# Side-chain changes in a minibinder against a Knr4/Smi1-like protein

The starting design was a helical minibinder of 68 residues that lay with its first helix across the target, a Knr4/Smi1-like domain-containing protein from Methylocaldum marinum (possibly a single domain of it). All structures and binding outcomes were computed by a model rather than measured.

Target sequence: MTSSREELLRILLPPQSPVDVPSNDDWRLVEQKFGGVPADFRWFVDCYGSGRIDNFLFTFNPASRNPHLNLFTQVDLQLDALRELRSGRTEVVPYSLFPEPHGLLPFALTDNGDVLYWITEGSPNQWRVAINDSREPEWEEYSWTLSELLVRLLTKKARSSIFPKDFPSERPSFEPSLR

Starting design: MEEYEALRLYRIMIKRLNIMQFSSDDNYDSFVEEFKYYFPILKEYFGEDSPEIKKLRKEFEELRKEKE

The predicted pose of the binder on its target:
Amino acid sequence: MTSSREELLRILLPPQSPVDVPSNDDWRLVEQKFGGVPADFRWFVDCYGSGRIDNFLFTFNPASRNPHLNLFTQVDLQLDALRELRSGRTEVVPYSLFPEPHGLLPFALTDNGDVLYWITEGSPNQWRVAINDSREPEWEEYSWTLSELLVRLLTKKARSSIFPKDFPSERPSFEPSLR
Amino acid sequence: MEEYEALRLYRIMIKRLNIMQFSSDDNYDSFVEEFKYYFPILKEYFGEDSPEIKKLRKEFEELRKEKE
Repeated sequence: MTSSREELLRILLPPQSPVDVPSNDDWRLVEQKFGGVPADFRWFVDCYGSGRIDNFLFTFNPASRNPHLNLFTQVDLQLDALRELRSGRTEVVPYSLFPEPHGLLPFALTDNGDVLYWITEGSPNQWRVAINDSREPEWEEYSWTLSELLVRLLTKKARSSIFPKDFPSERPSFEPSLR
Repeated sequence: MEEYEALRLYRIMIKRLNIMQFSSDDNYDSFVEEFKYYFPILKEYFGEDSPEIKKLRKEFEELRKEKE
């Protein structure tokens, strides 16, 4: 277990009964469609299931039956939206889009409508994170995968200018999503 | 309001409408107030009969039913 995963378990208590924990078959489909995901993303979804991180952030889940939380549905929807933006608008999308090389692959959404993407350069555990501001055409990048990113954000060792000032709360929590 | 601003706000509202059923009651209530503020502005821009306004109205009604 990595130090960031151990630290995250202390900061963000996993639920006793996680919702929509993926099967091995669900993860095999993820590998078929995307070639894999970062190991700590799989670990996070296996441990926590679907839910809200600190009343703000939601990871997508390959096992969710809700299309608004389902990883496969949301990858298609979010990438299609970016392709429309790129093809016919004045707004610049400064990234390739999966399955193009190094393309963005979405994995999370905030309460404000910000989207978190992997920049799929290198092997899955090397993928960086890009965050797109919901209200402005701004992008931020981080060189951490999910577990390290969450530890740094939730302990205030890093701060996103995109996220609201009241994130993180003093006592971060995880709440499972009801089906 | 410019076209890109209206389209961005529309997409943000759709994304938020789709996630609010999983949000806390406080965040849901705050969103409902924000939606009520922006919806008439978007209506003026897109027009009452536009597919954008029809979708926003439908998704908002569905969200409210989920929370009753």

Early in the first helix, binder R8 formed a salt bridge with target E91 and hydrogen bonds to the backbone of the D133–P137 loop. Further along, binder I19 and F22 shared target F58, with I19 also touching L109. The binder's next loop and second helix met target N55 and D111 through S23, S24 and N27.

## 1. L7A

Shortening L7, in the binder's first helix, made predicted binding far weaker, and the starting design was retained. The leucine had made no consistent target contact, and the alanine variant could not be placed with confidence, so the contacts did not explain the loss. A larger nonpolar side chain may have been needed to support the helix or shield the edge of the interface.

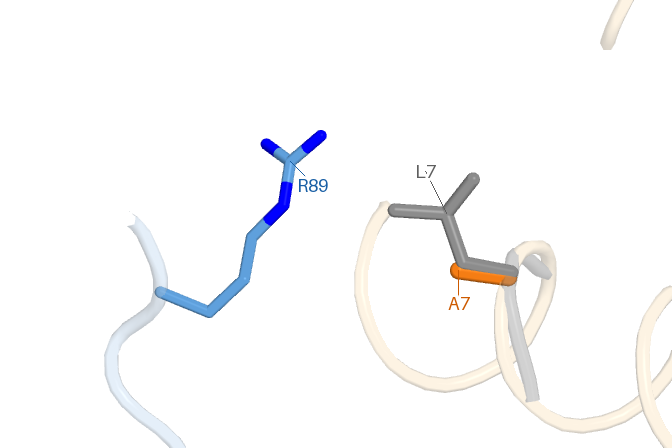
L7A laid onto the earlier design's pose near target R89, with the old side chain in gray, the new one in orange and target residues in blue. Dashes in these pictures mark polar contacts in a single prediction; the discussion ignores those that don't recur across predictions.

## 2. R11H

R11H, one helical turn along, came out far ahead in the prediction and became the best design so far. The arginine had only grazed target L85 and E91, whereas histidine rested against A81 and hydrogen-bonded to E84. The compact ring probably suited this target helix better than a long, flexible chain. Binder Y4 also gained contacts with target L85, R89 and V92, although binder R8 lost its salt bridge.

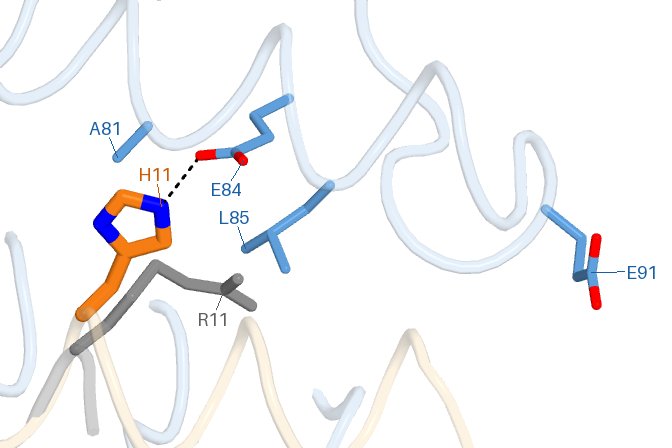
R11H with target A81, E84, L85 and E91.

## 3. S24Y

S24Y, in the loop after the binder's first helix, ranked lower and was set aside. Serine had hydrogen-bonded to target N55; tyrosine leaned on that residue and bonded to E175 instead. Meanwhile, binder R16 and M20 lost contacts with target D111, and binder K15 with target L109, suggesting that the bulky ring disturbed the seating of the helix.

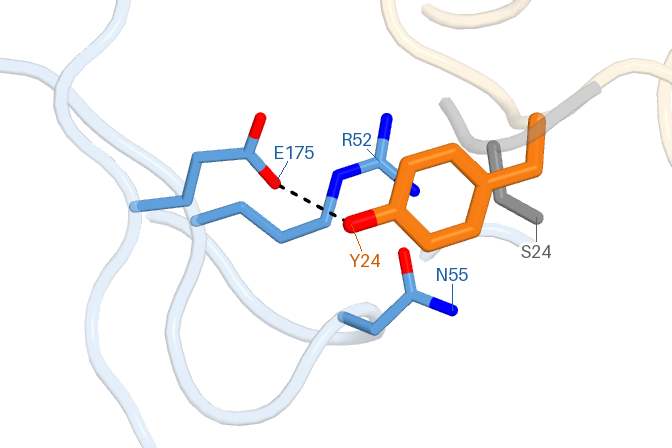
S24Y with target R52, N55 and E175.

## 4. R8F

With R8F, the binder was predicted to bind far worse, and the change was dropped. Arginine had hydrogen-bonded to the target backbone from D133 through E136. Phenylalanine lay against that loop and against target L85 and V92, while binder Y4 lost its contacts with the latter pair. A phenyl ring cannot donate hydrogen bonds, and nonpolar contact apparently could not replace them.

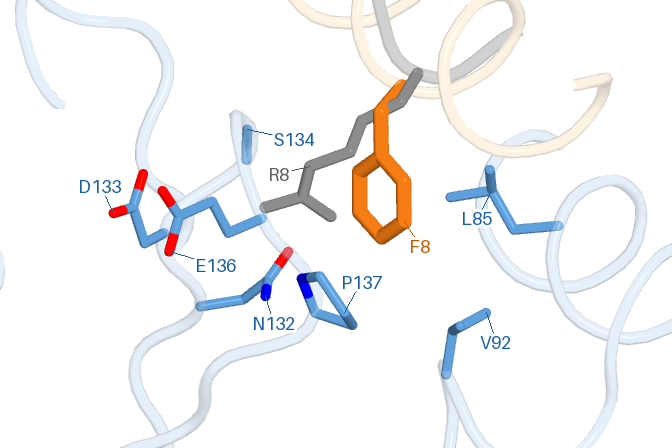
R8F with target L85, V92 and loop residues including D133, S134 and E136.

## 5. S23T

The S23T variant was inferior by the score and was not kept. Threonine preserved this loop position's hydrogen bond to target D111, but the bond from the binder's backbone to target R52 disappeared. The added methyl group, branching close to the main chain, may have shifted a closely fitted loop.

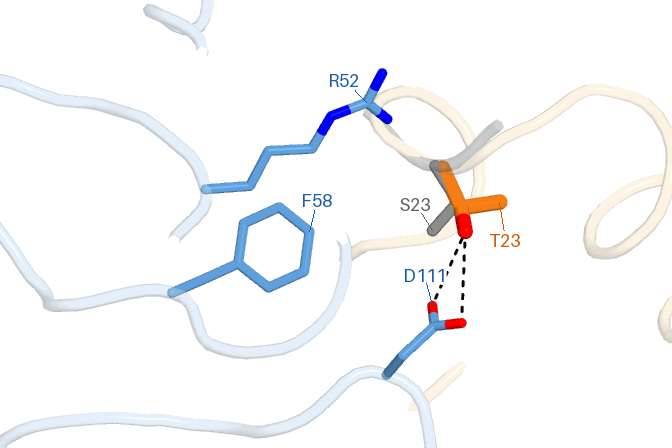
S23T with target R52, F58 and D111.

## 6. I19S

I19S left predicted binding about the same, so the binder kept its isoleucine. That side chain had sat against target F58 and L109. Serine gave up F58, stayed against L109 and hydrogen-bonded to the backbone of D111 and G113, while binder N18 gained bonds to target H68 and Q74. Polar contacts plausibly offset the lost hydrophobic surface.

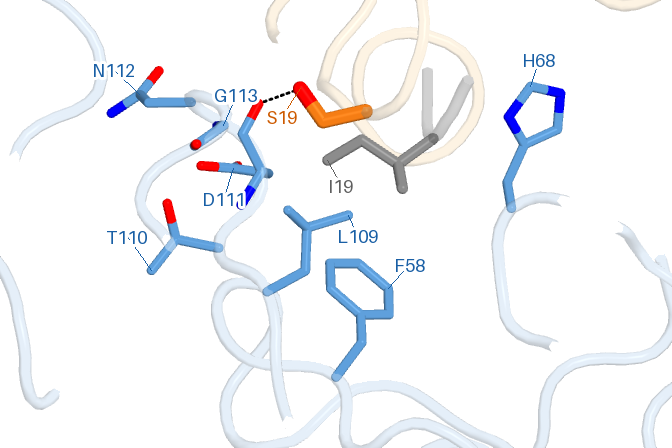
I19S with target residues including F58, L109, D111 and G113.

## 7. I12A

Predicted binding was stronger with I12A, which joined R11H in the best design so far. Isoleucine, in the binder's first helix, had touched target S134 and R135; alanine touched only S134. Binder R8 regained its salt bridge with target E91 and reached P137, and binder L9 met target R135, though binder Y4 lost its contacts with target L85, R89 and V92. Removing bulk may have let the helix settle against the target loop.

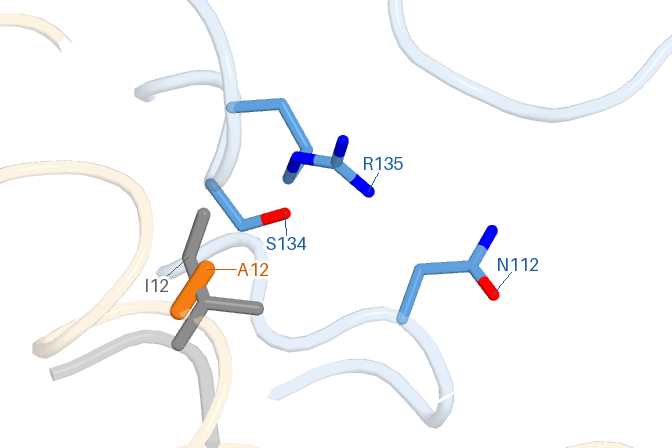
I12A with target N112, S134 and R135.

## 8. M20Y

M20Y fell far behind in the prediction and was discarded. Methionine, late in the binder's first helix, had rested on target D111, and tyrosine kept that contact while adding hydrogen bonds to it. However, the binder lost contacts from H11 to target L85, from K15 to target V115 and from N18 to target H68. Other contacts appeared, so the cause was uncertain, but the rigid ring may have displaced the helix.

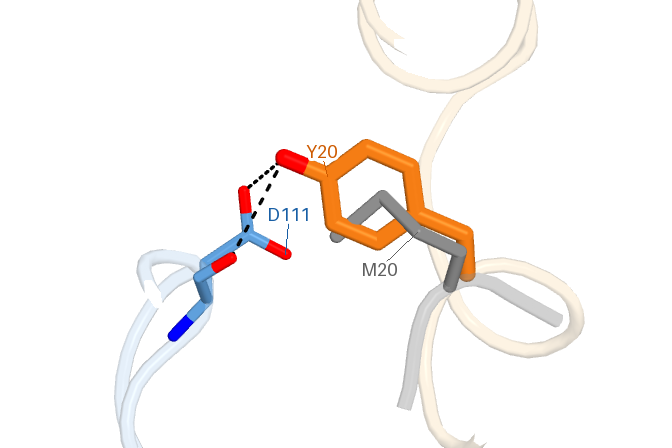
M20Y with target D111.

## 9. R8N

Placing asparagine at binder position 8 gave weaker predicted binding, and arginine stayed. Its salt bridge with target E91 and hydrogen bonds to the backbone of D133, S134 and E136 gave way to a bond with the backbone of R135. Binder L9 and A12 also lost their contacts with that loop. Taken with R8F, this suggested that the site favored arginine's combination of reach, charge and hydrogen-bond donors.

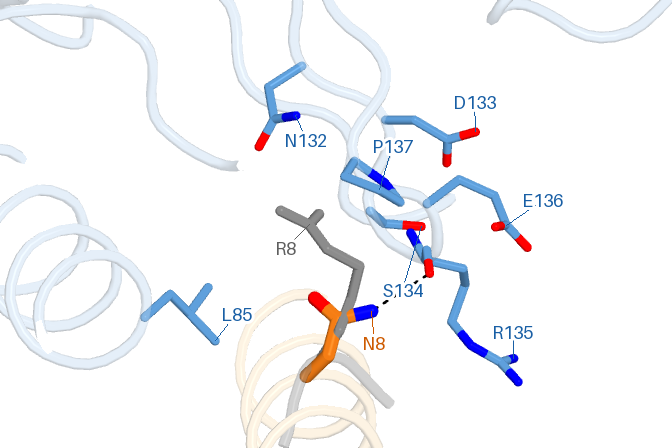
R8N with target L85 and the stretch from N132 to P137.

## 10. E3K

Reversing a charge near the binder's N-terminus with E3K left the ranking essentially level, and the change was not adopted. Neither side chain held a lasting target contact. Binder Y4 returned to target L85, R89 and V92 as binder R8 lost its salt bridge with E91, hinting that this end of the helix had alternative arrangements of similar merit.

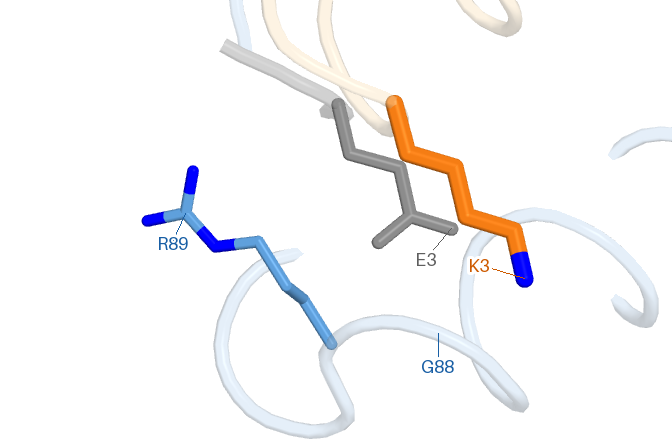
E3K with target G88 and R89.

## 11. L7M

The L7M variant was comparable by the score, and leucine remained. In the best design so far, binder L7 lay against target E84 and L85, which methionine only brushed. Given the earlier result with alanine, albeit in a different background, side-chain bulk seemed to matter more here than exact shape.

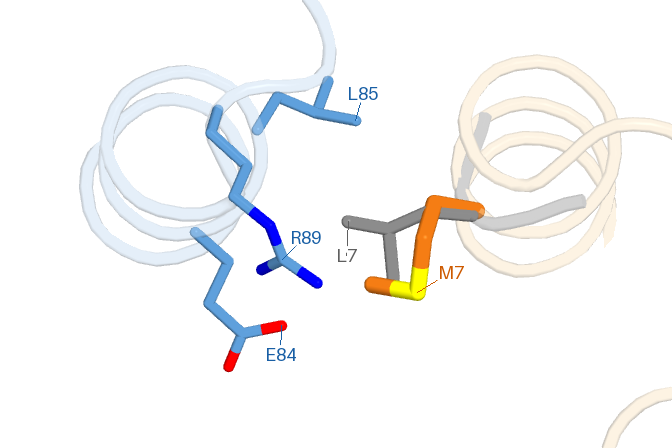
L7M with target E84, L85 and R89.

## 12. E66K

E66K, in the binder's third helix, made no appreciable difference to predicted binding and was left out. Glutamate had scarcely reached target R179, while lysine hydrogen-bonded to target H68. Binder Q21 also gained a bond to target N66. Such peripheral bonds probably contributed little because water competes well for exposed polar groups.

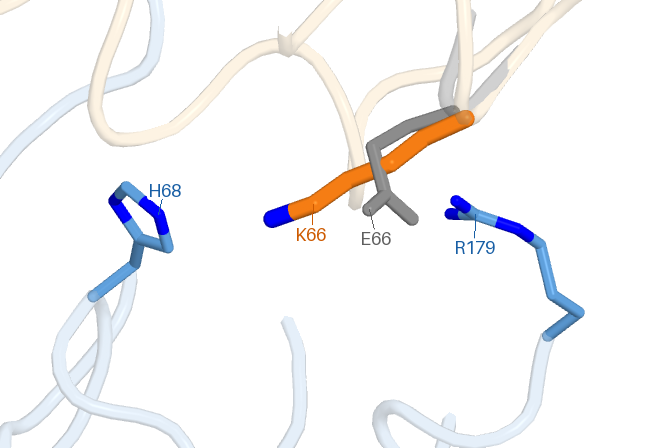
E66K with target H68 and R179.

## 13. N27K

N27K, in the binder's second helix, ranked higher and was carried forward with R11H/I12A. Asparagine had touched and hydrogen-bonded to target D111. Lysine formed a salt bridge with it, lay along target N55 and bonded to that residue's backbone. A positive charge beside the aspartate was a likely source of the gain, although contacts also shifted along the first helix, where binder R8 gained a bond to target N132 and binder H11 left target L85.

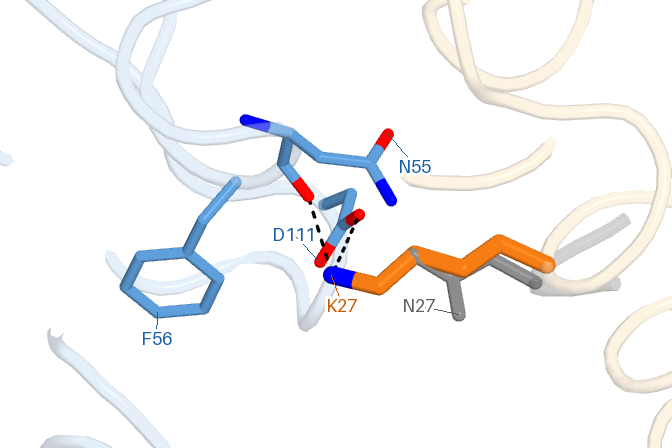
N27K with target N55, F56 and D111.

## 14. N18Q

Lengthening a side chain in the binder's first helix with N18Q produced a near tie in the prediction, so asparagine was retained. Both amides rested against target H68, and the extra methylene group brought no new partner.

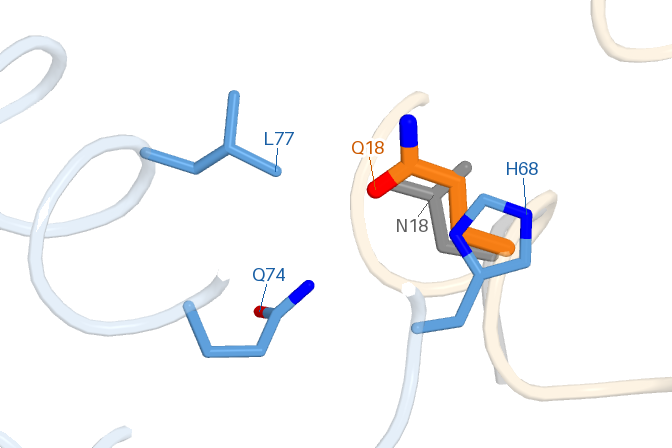
N18Q with target H68, Q74 and L77.

## 15. K15R

The binder was predicted to bind about equally well with K15R, which was not taken up. Lysine, midway along the first helix, had lain against target Q78, L109, G113 and V115 and hydrogen-bonded to the backbone of G113. Arginine reproduced all of this and added a bond to Q78. Either long, basic side chain seemed able to cover the nonpolar surface and reach the backbone.

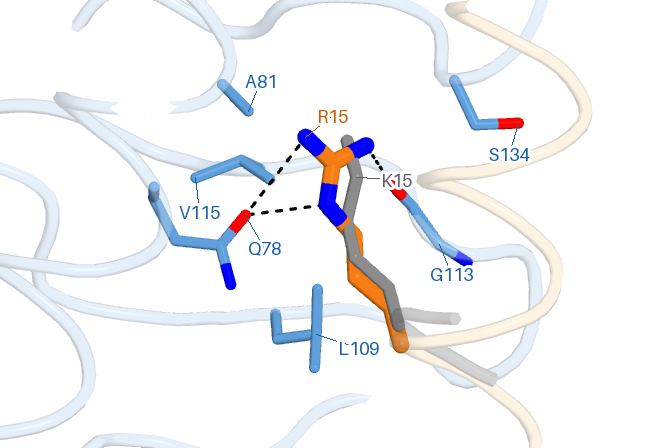
K15R with target residues including Q78, L109, G113 and V115.

## 16. Y4E

Y4E, near the start of the binder, ranked alongside the best design so far and did not replace it. Tyrosine had touched target P137; glutamate instead contacted V92 and formed a salt bridge with R89. Binder R8, however, lost its bonds to target E91 and N132, so the gains and losses may have cancelled.

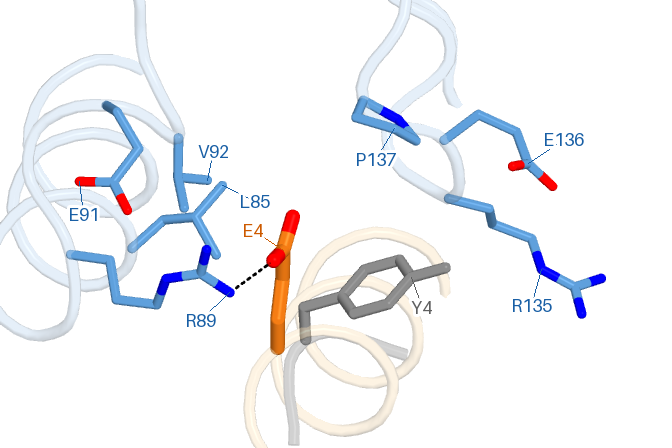
Y4E with target residues including R89, E91, V92 and P137.

## The final design and what the target favored

The best design overall was R11H/I12A/N27K. Its interface was modelled with confidence, and its predicted binding was far stronger than that of the starting design.

Final design: MEEYEALRLYHAMIKRLNIMQFSSDDKYDSFVEEFKYYFPILKEYFGEDSPEIKKLRKEFEELRKEKE

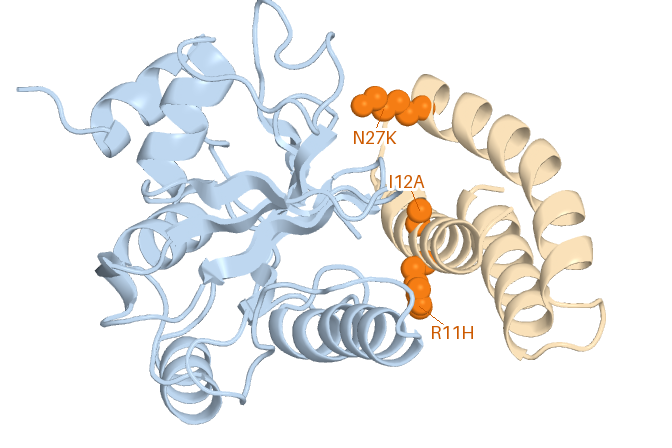
The whole final complex, with the target in pale blue, the binder in pale orange and the side chains that differ from the start as orange spheres.

The predictions favored a binder helix secured by polar contacts near both ends. Toward its start, they favored arginine at position 8 for the target's D133–E136 backbone and E91, histidine at 11 against target A81 and E84, and small alanine at 12. Leucine or methionine served at position 7. Beyond the helix, they favored serines at 23 and 24, beside target R52 and N55, and lysine at 27 to pair with target D111.

In between, binder position 15 accepted either long basic residue over target L109 and V115, and position 19 accepted isoleucine or a hydrogen-bonding serine. Binder F22 lay against target F58, N66 and L69, but was never varied, so its importance remained untested. The changes tried at binder positions 3, 4, 18 and 66 mattered little.

The predictions argued against replacing binder R8, trimming L7 to alanine, branching position 23 or putting tyrosine at 20 or 24. New hydrogen bonds were not enough to improve a design when contacts along the rest of the helix were given up.